How does a protein grip a surface where acidic loops lie beside exposed hydrophobic side chains? Covering a carboxylate costs it some of its water, while nonpolar groups benefit from burial. This site on a DUF4242 domain-containing protein from Eubacteriales presents both.

Target sequence: MVVGIRFAADAPVRTVLQAVLPIFPTADVDFLVREYWVCTFGNGLPERRFTAQEMRRAVDALTPDEHAELFTIYVLPHDAPDTPPSSCEDFCARGFTMAFYAYDGDGYALLAQSEEQVEAVIKTLRKAVEIRSVEAVERETLARWAF

Starting minibinder, 91 residues: GLSEAAVEALRAIVPGARSEEDVERFLAERYLRPLADPRITEEEVRAEYDELKAIGRGLLAAVKRHPELIGPAEAVYQVKKQYRERLKELQ

This is the structural model for those sequences.
Amino acid sequence: MVVGIRFAADAPVRTVLQAVLPIFPTADVDFLVREYWVCTFGNGLPERRFTAQEMRRAVDALTPDEHAELFTIYVLPHDAPDTPPSSCEDFCARGFTMAFYAYDGDGYALLAQSEEQVEAVIKTLRKAVEIRSVEAVERETLARWAF
Amino acid sequence: GLSEAAVEALRAIVPGARSEEDVERFLAERYLRPLADPRITEEEVRAEYDELKAIGRGLLAAVKRHPELIGPAEAVYQVKKQYRERLKELQ
Repeated sequence: MVVGIRFAADAPVRTVLQAVLPIFPTADVDFLVREYWVCTFGNGLPERRFTAQEMRRAVDALTPDEHAELFTIYVLPHDAPDTPPSSCEDFCARGFTMAFYAYDGDGYALLAQSEEQVEAVIKTLRKAVEIRSVEAVERETLARWAF
Repeated sequence: GLSEAAVEALRAIVPGARSEEDVERFLAERYLRPLADPRITEEEVRAEYDELKAIGRGLLAAVKRHPELIGPAEAVYQVKKQYRERLKELQ
């Protein structure tokens, strides 16, 4: 079962990702970065698959004061294909832990497999950044989510 | 210049613009000049910033079909960055 939240964070993307990504289990998972079409992120994340160690290194190397205009990051099993999920059912069946989206410079969405994971992300993130506007993603929206 | 198709896409988002220079001029006059006013309020800056978010979002979507619009998209990003800095000053 997929759950989702949207939230706003008035913080650079490096700060947000440094707070969020370590929360999820990293054993036997990779990170897949997609939908990074804006060259204005110059020093942003390339669209590729990262091991957990590579992902932490790439995030640490991000420009400290840049805000995310657009990206998608999937957390998926090491042996899974390099394709986004086709649906929430596929997300769960393929063992995806998270899908993390950024937009508009301060907006974020997070999909996870449980409310406990979502709550843990928000609790941890609030220790690192100011969060405004936390809203659950409606079940009807999740049923039609375009990964 | 931009191709005719790219100009058409650009104008749907930034009326009257035919080039990156037109977008930069539009941003300077519509968004940067008012931002410099020492009397501007936090509420006014947030309202304008919300408009800039919509413009930036439109341009980023258009870049997928018209990569030459990346310059205009980056120009909006730089103005949004100045707005975020101004919000920090007003808080």

The binder meets the site with helices 3 and 4. Every structure and binding verdict here is computed, not measured. Each design makes replacements in the running best, initially the starting binder.

## Design 1: K53T, L60K, E74Q, R84H

Binder K53 forms a salt bridge with target D106, while L60, E74 and R84 touch target E69, T40 (faintly) and H67, respectively. Replacing all four is predicted to impair binding. No reliable pose emerges, and the loss of lysine 53 is one possible cause.

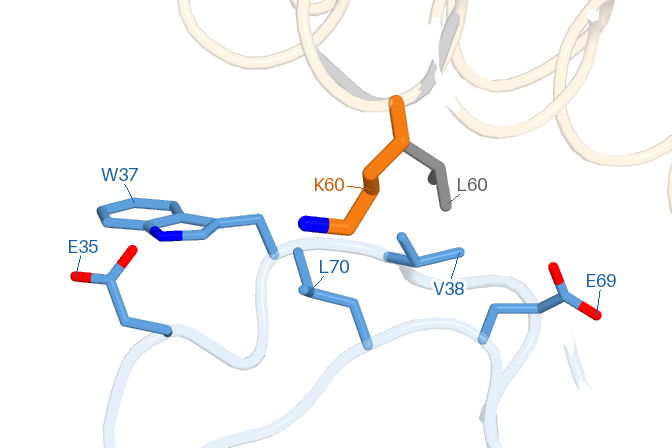
L60K near target V38 and E69, with the old side chain gray, the new one orange and target residues blue. Each close-up shows one of several predicted models, with close polar atoms joined by dashes; some don't hold up in repeat predictions, and the text doesn't count them.

## Design 2: K53R

Arginine replaces the lysine that lies against target D104 and pairs with D106. This is predicted to be deleterious, and the binder's placement becomes uncertain. Since the charge is conserved, lysine's reach or compact tip probably matters.

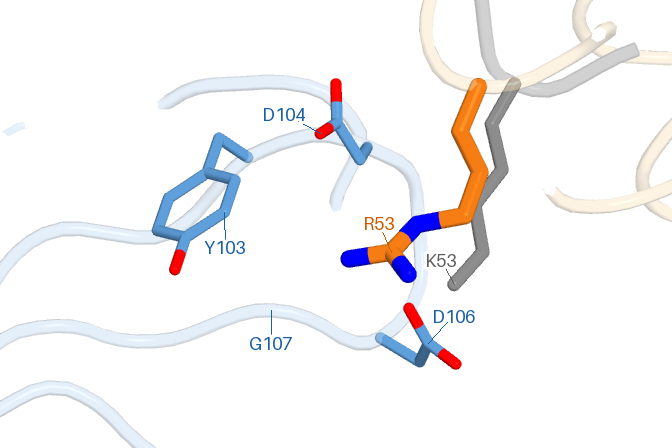
K53R beside target D104 and D106.

## Design 3: R46G, Y49R, K53I, L60F

Binder R46 sits near the like-charged target R132, Y49 and K53 face target D104 and D106, and L60 meets target E69. By the model, the variant is less likely to bind. It has no dependable pose, so any relief of repulsion seems outweighed by the other changes.

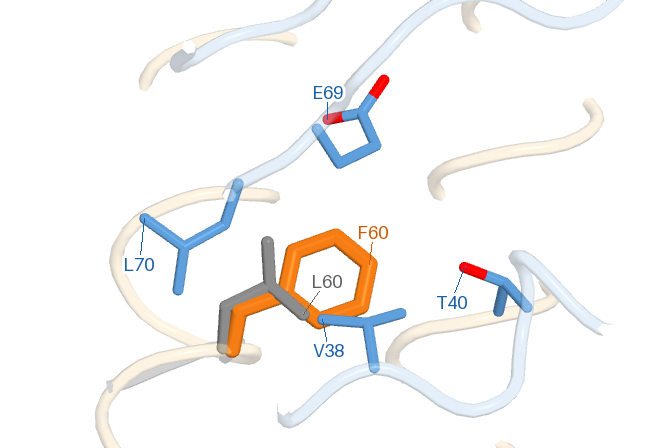
L60F near target V38, E69 and L70.

## Design 4: K53R, I70A, E74D, K80Y

Alongside K53, this set replaces I70 and E74, which graze target W37 and T40, and K80, which pairs with target E69 and hydrogen-bonds to the D104 backbone. It is predicted to impair binding. The complex is unresolved, and losing either lysine could contribute.

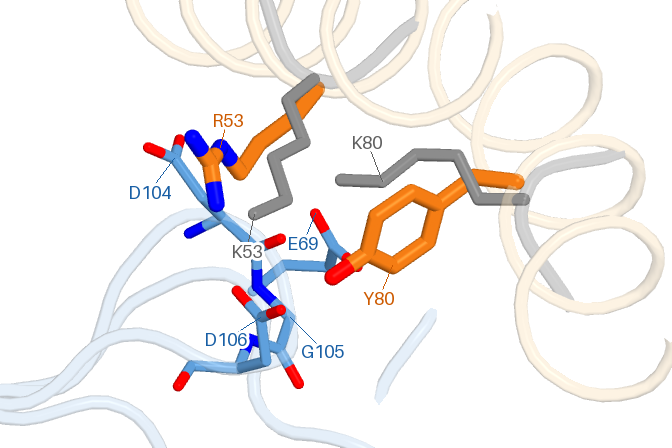
K53R and K80Y with target E69, D104 and D106.

## Design 5: K80N

Here only K80, the link between target E69 and D104, changes. The replacement is predicted to be deleterious, leaving no trustworthy pose. Asparagine, short and neutral, cannot form the salt bridge and probably cannot reach the target backbone.

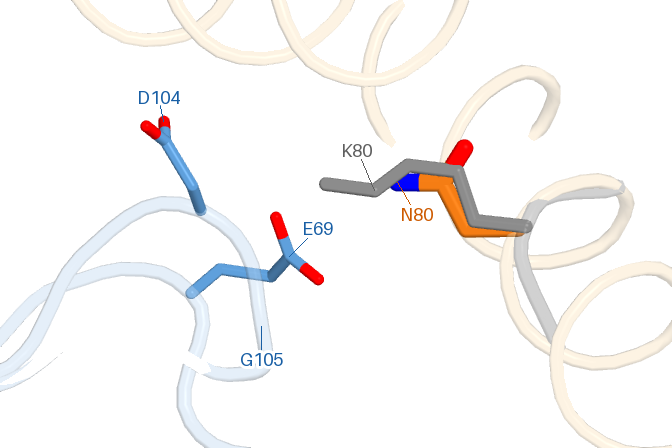
K80N near target E69 and D104.

## Design 6: R84L

Leucine replaces the arginine resting against target H67. The model rates this binder less likely to bind and cannot place it reliably. A long, positive side chain may suit the acidic surroundings, though the H67 contact alone does not explain the result.

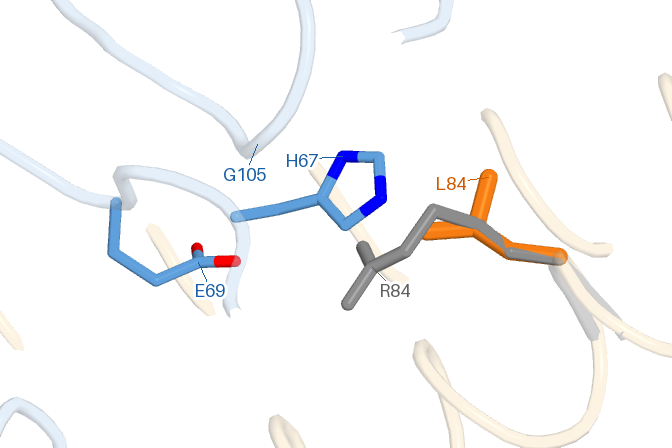
R84L beside target H67 and E69.

## Design 7: E48A, Y49M, K64P, E74R

Binder E48 has no stable partner, Y49 and E74 only brush the target, and K64 pairs with target E35. Together, the replacements are predicted to impair binding. No clear arrangement results, perhaps because proline both removes a salt bridge and disturbs helix 3.

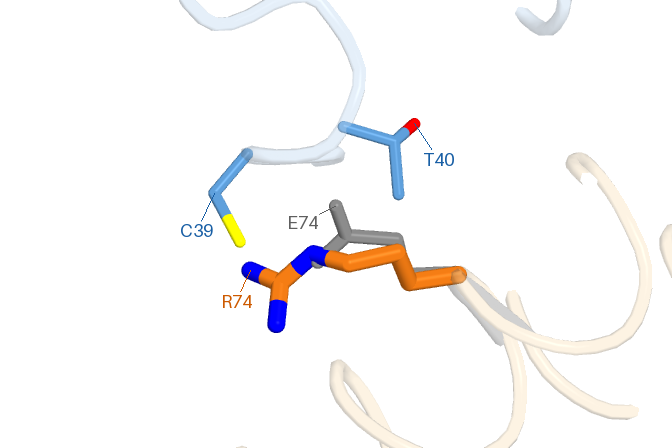
E74R near target C39 and T40.

## Design 8: R57P, K64R, I70V, R84A

Binder R57 and K64 form salt bridges with target D104 and E35, while I70 skims target W37 and R84 meets target H67. The combination is predicted to be deleterious. Its contacts are uncertain, but the loss of either original arginine is a plausible cause.

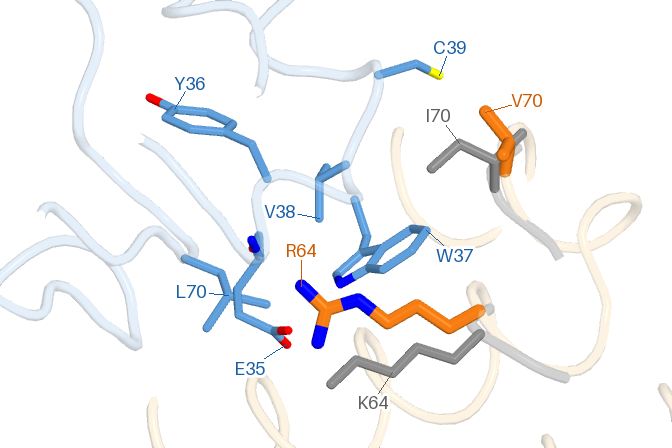
K64R and I70V near target E35 and W37.

## Design 9: L60I

Binder L60, lying against target E69, becomes its isomer isoleucine. This is predicted to improve binding, and the design becomes the running best. I60 keeps the E69 contact and adds target V38, although binder Y77 loses a hydrogen bond to target E66. Branching nearer the backbone apparently fits this surface better.

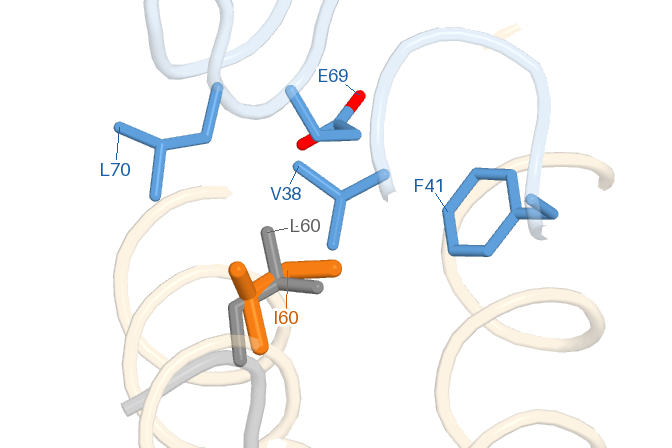
L60I with target V38, F41 and E69.

## Design 10: E42A, Y49M, K64A, K80Y

Binder E42 and Y49 make little or no contact, whereas K64 and K80 pair with target E35 and E69. The variant is less likely to bind, by the model. It docks differently, with Y80 against target W37 and hydrogen-bonded to E35, suggesting that the lysines help set the original orientation.

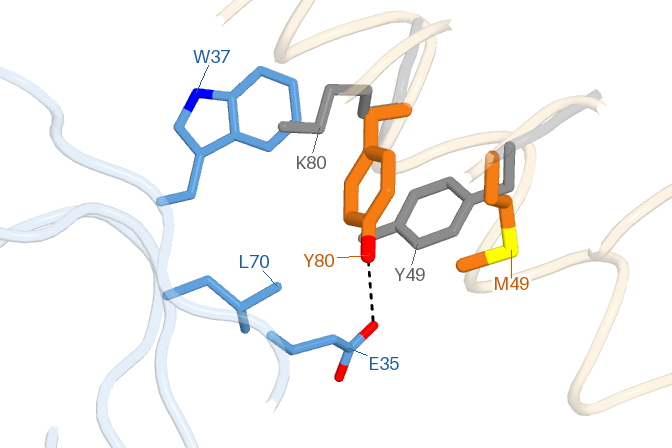
K80Y and Y49M near target E35 and W37, with the old binder laid onto the new pose.

## Design 11: R11A, G56M, E74Q, Y77L

Binder R11 and G56 lack steady contacts; E74 and Y77 touch target F41, and Y77 also meets target E69. The set is predicted to be beneficial, and all four replacements join the running best. M56 now reaches target E69, Q74 stays against F41, and L77 adds target C39. Broader nonpolar packing is a likely reason, though no single replacement can be credited.

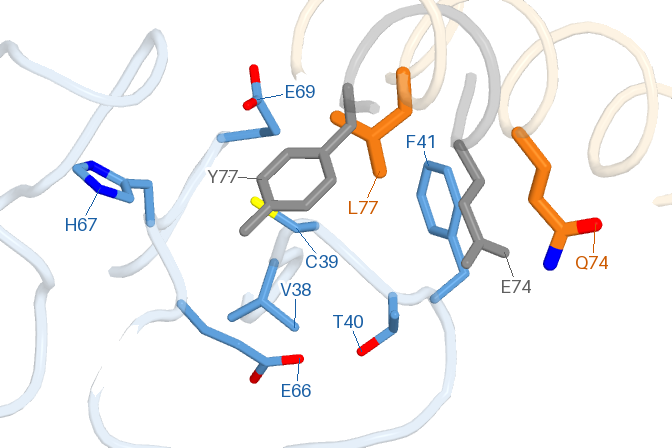
Y77L and E74Q near target C39, F41 and E69.

## Design 12: K53H, K64I, L77M, K80H

These replacements remove the lysines paired with target D106, E35 and E69, plus the leucine against target C39 and F41. They are predicted to impair binding severely, with no credible pose. Isoleucine and mostly neutral histidine presumably cannot sustain the salt bridges.

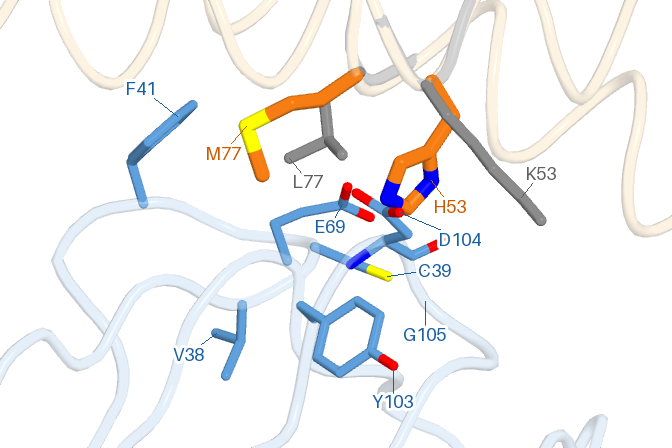
L77M and K53H near target C39, F41 and D104.

## Design 13: Q74R, K80M

Binder Q74 rests on target F41, and K80 links target E69 and D104. Replacing both is predicted to be strongly deleterious. The pose is undetermined; methionine resembles lysine in shape but lacks its charge, and arginine at 74 apparently cannot compensate.

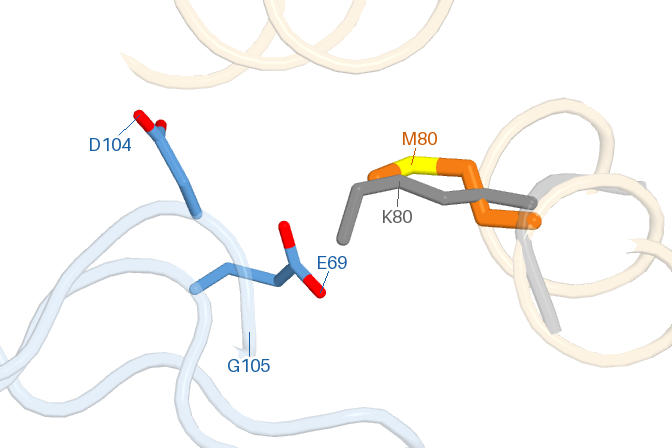
K80M beside target E69 and D104.

## Design 14: K53Y, R57K, Q74Y, R84I

Binder K53 and R57 pair with target D106 and D104, while Q74 and R84 touch target F41 and H67. By the model, this design is far less likely to bind. It finds no settled position, consistent with the earlier single replacements at 53 and 84.

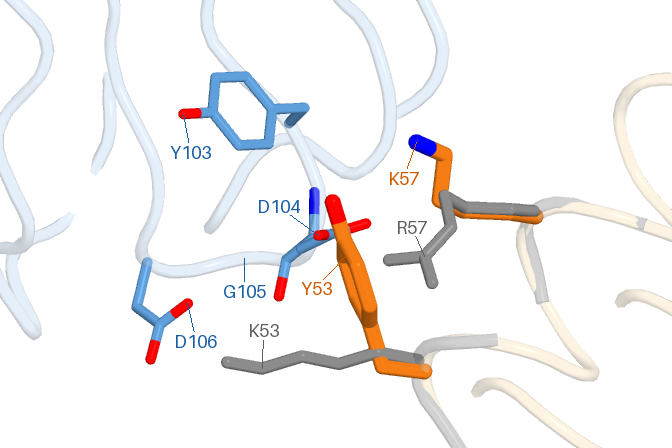
K53Y and R57K near target D104 and D106.

## Design 15: Y49F, A54P

Binder Y49 grazes the target's D104–D106 loop, and A54 has no lasting contact. The pair is predicted to improve binding and enters the running best. F49 settles against target D106, P54 makes no steady contact, and binder D50 approaches D106 despite their like charges. Losing the hydroxyl may let the ring sit closer, but proline's effect on the helix cannot be separated out.

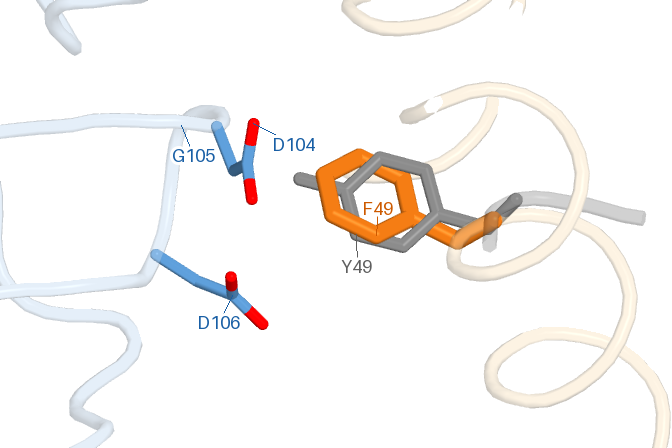
Y49F beside target D104, G105 and D106.

## Design 16: F49P, A73S, Q74E, K80L

Binder F49 meets target D106, A73 and Q74 border target F41, and K80 pairs with target E69. The replacements are predicted to be highly deleterious. No convincing complex forms, plausibly because position 80 again loses its charge, although the other changes may contribute.

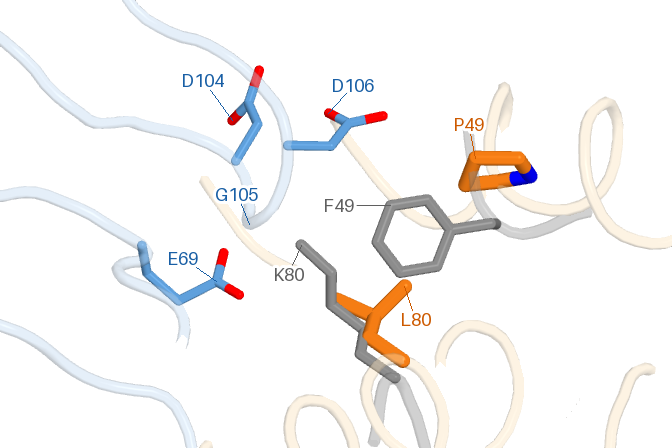
K80L and F49P near target E69, D104 and D106.

## Design 17: F49H, I60F

Binder F49 lies against target D106, and I60 now touches target W37 and E69. Changing both is predicted to impair binding greatly. Without a reliable pose the cause is uncertain: phenylalanine may crowd position 60, or the more polar histidine may pack poorly at 49.

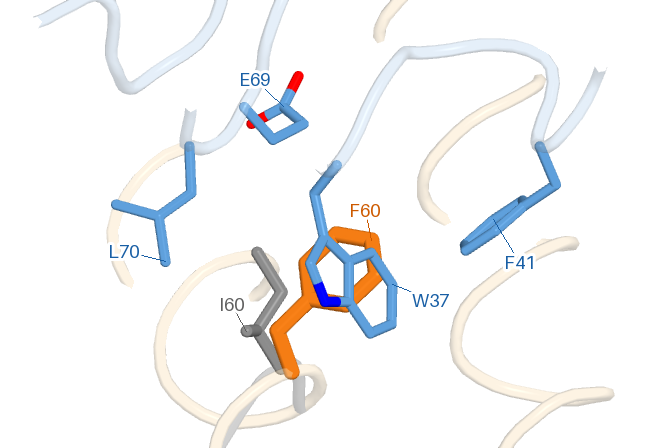
I60F near target W37, F41 and E69.

## What the target asks of a binder

Design 15 is the overall best and, by the model, far more likely to bind than the start. It carries R11A, Y49F, A54P, G56M, L60I, E74Q and Y77L.

Final sequence: GLSEAAVEALAAIVPGARSEEDVERFLAERYLRPLADPRITEEEVRAEFDELKPIMRGLIAAVKRHPELIGPAQAVLQVKKQYRERLKELQ

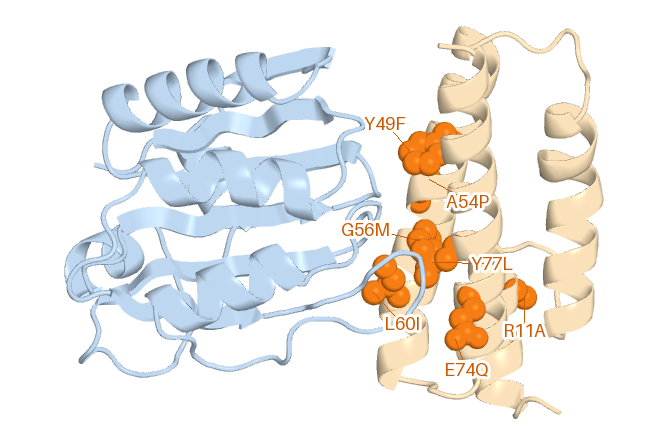
The final complex, with the target pale blue, the binder pale orange and side chains that differ from the start as orange spheres.

The predictions favor precisely placed positive charges facing the acidic loops. The clearest cases are lysine at 53, for target D106, and lysine at 80, for target E69 and the D104 backbone, together with arginine at 84 beside target H67. Binder R46, R57 and K64 add salt bridges to target D10, D104 and E35, but their individual importance is untested.

Among these charges, the predictions favor well-fitted nonpolar side chains. Isoleucine at 60, against target W37 and E69, has the most direct support. Phenylalanine at 49 on target D106, methionine at 56 on target E69, and leucine at 77 on target C39 and F41 are supported only in combination, as is neutral glutamine at 74.

The model argues against neutralizing positions 53, 80 or 84, and against assuming that arginine can stand in for lysine. More tentatively, it disfavors a charged or bulky aromatic side chain at position 60.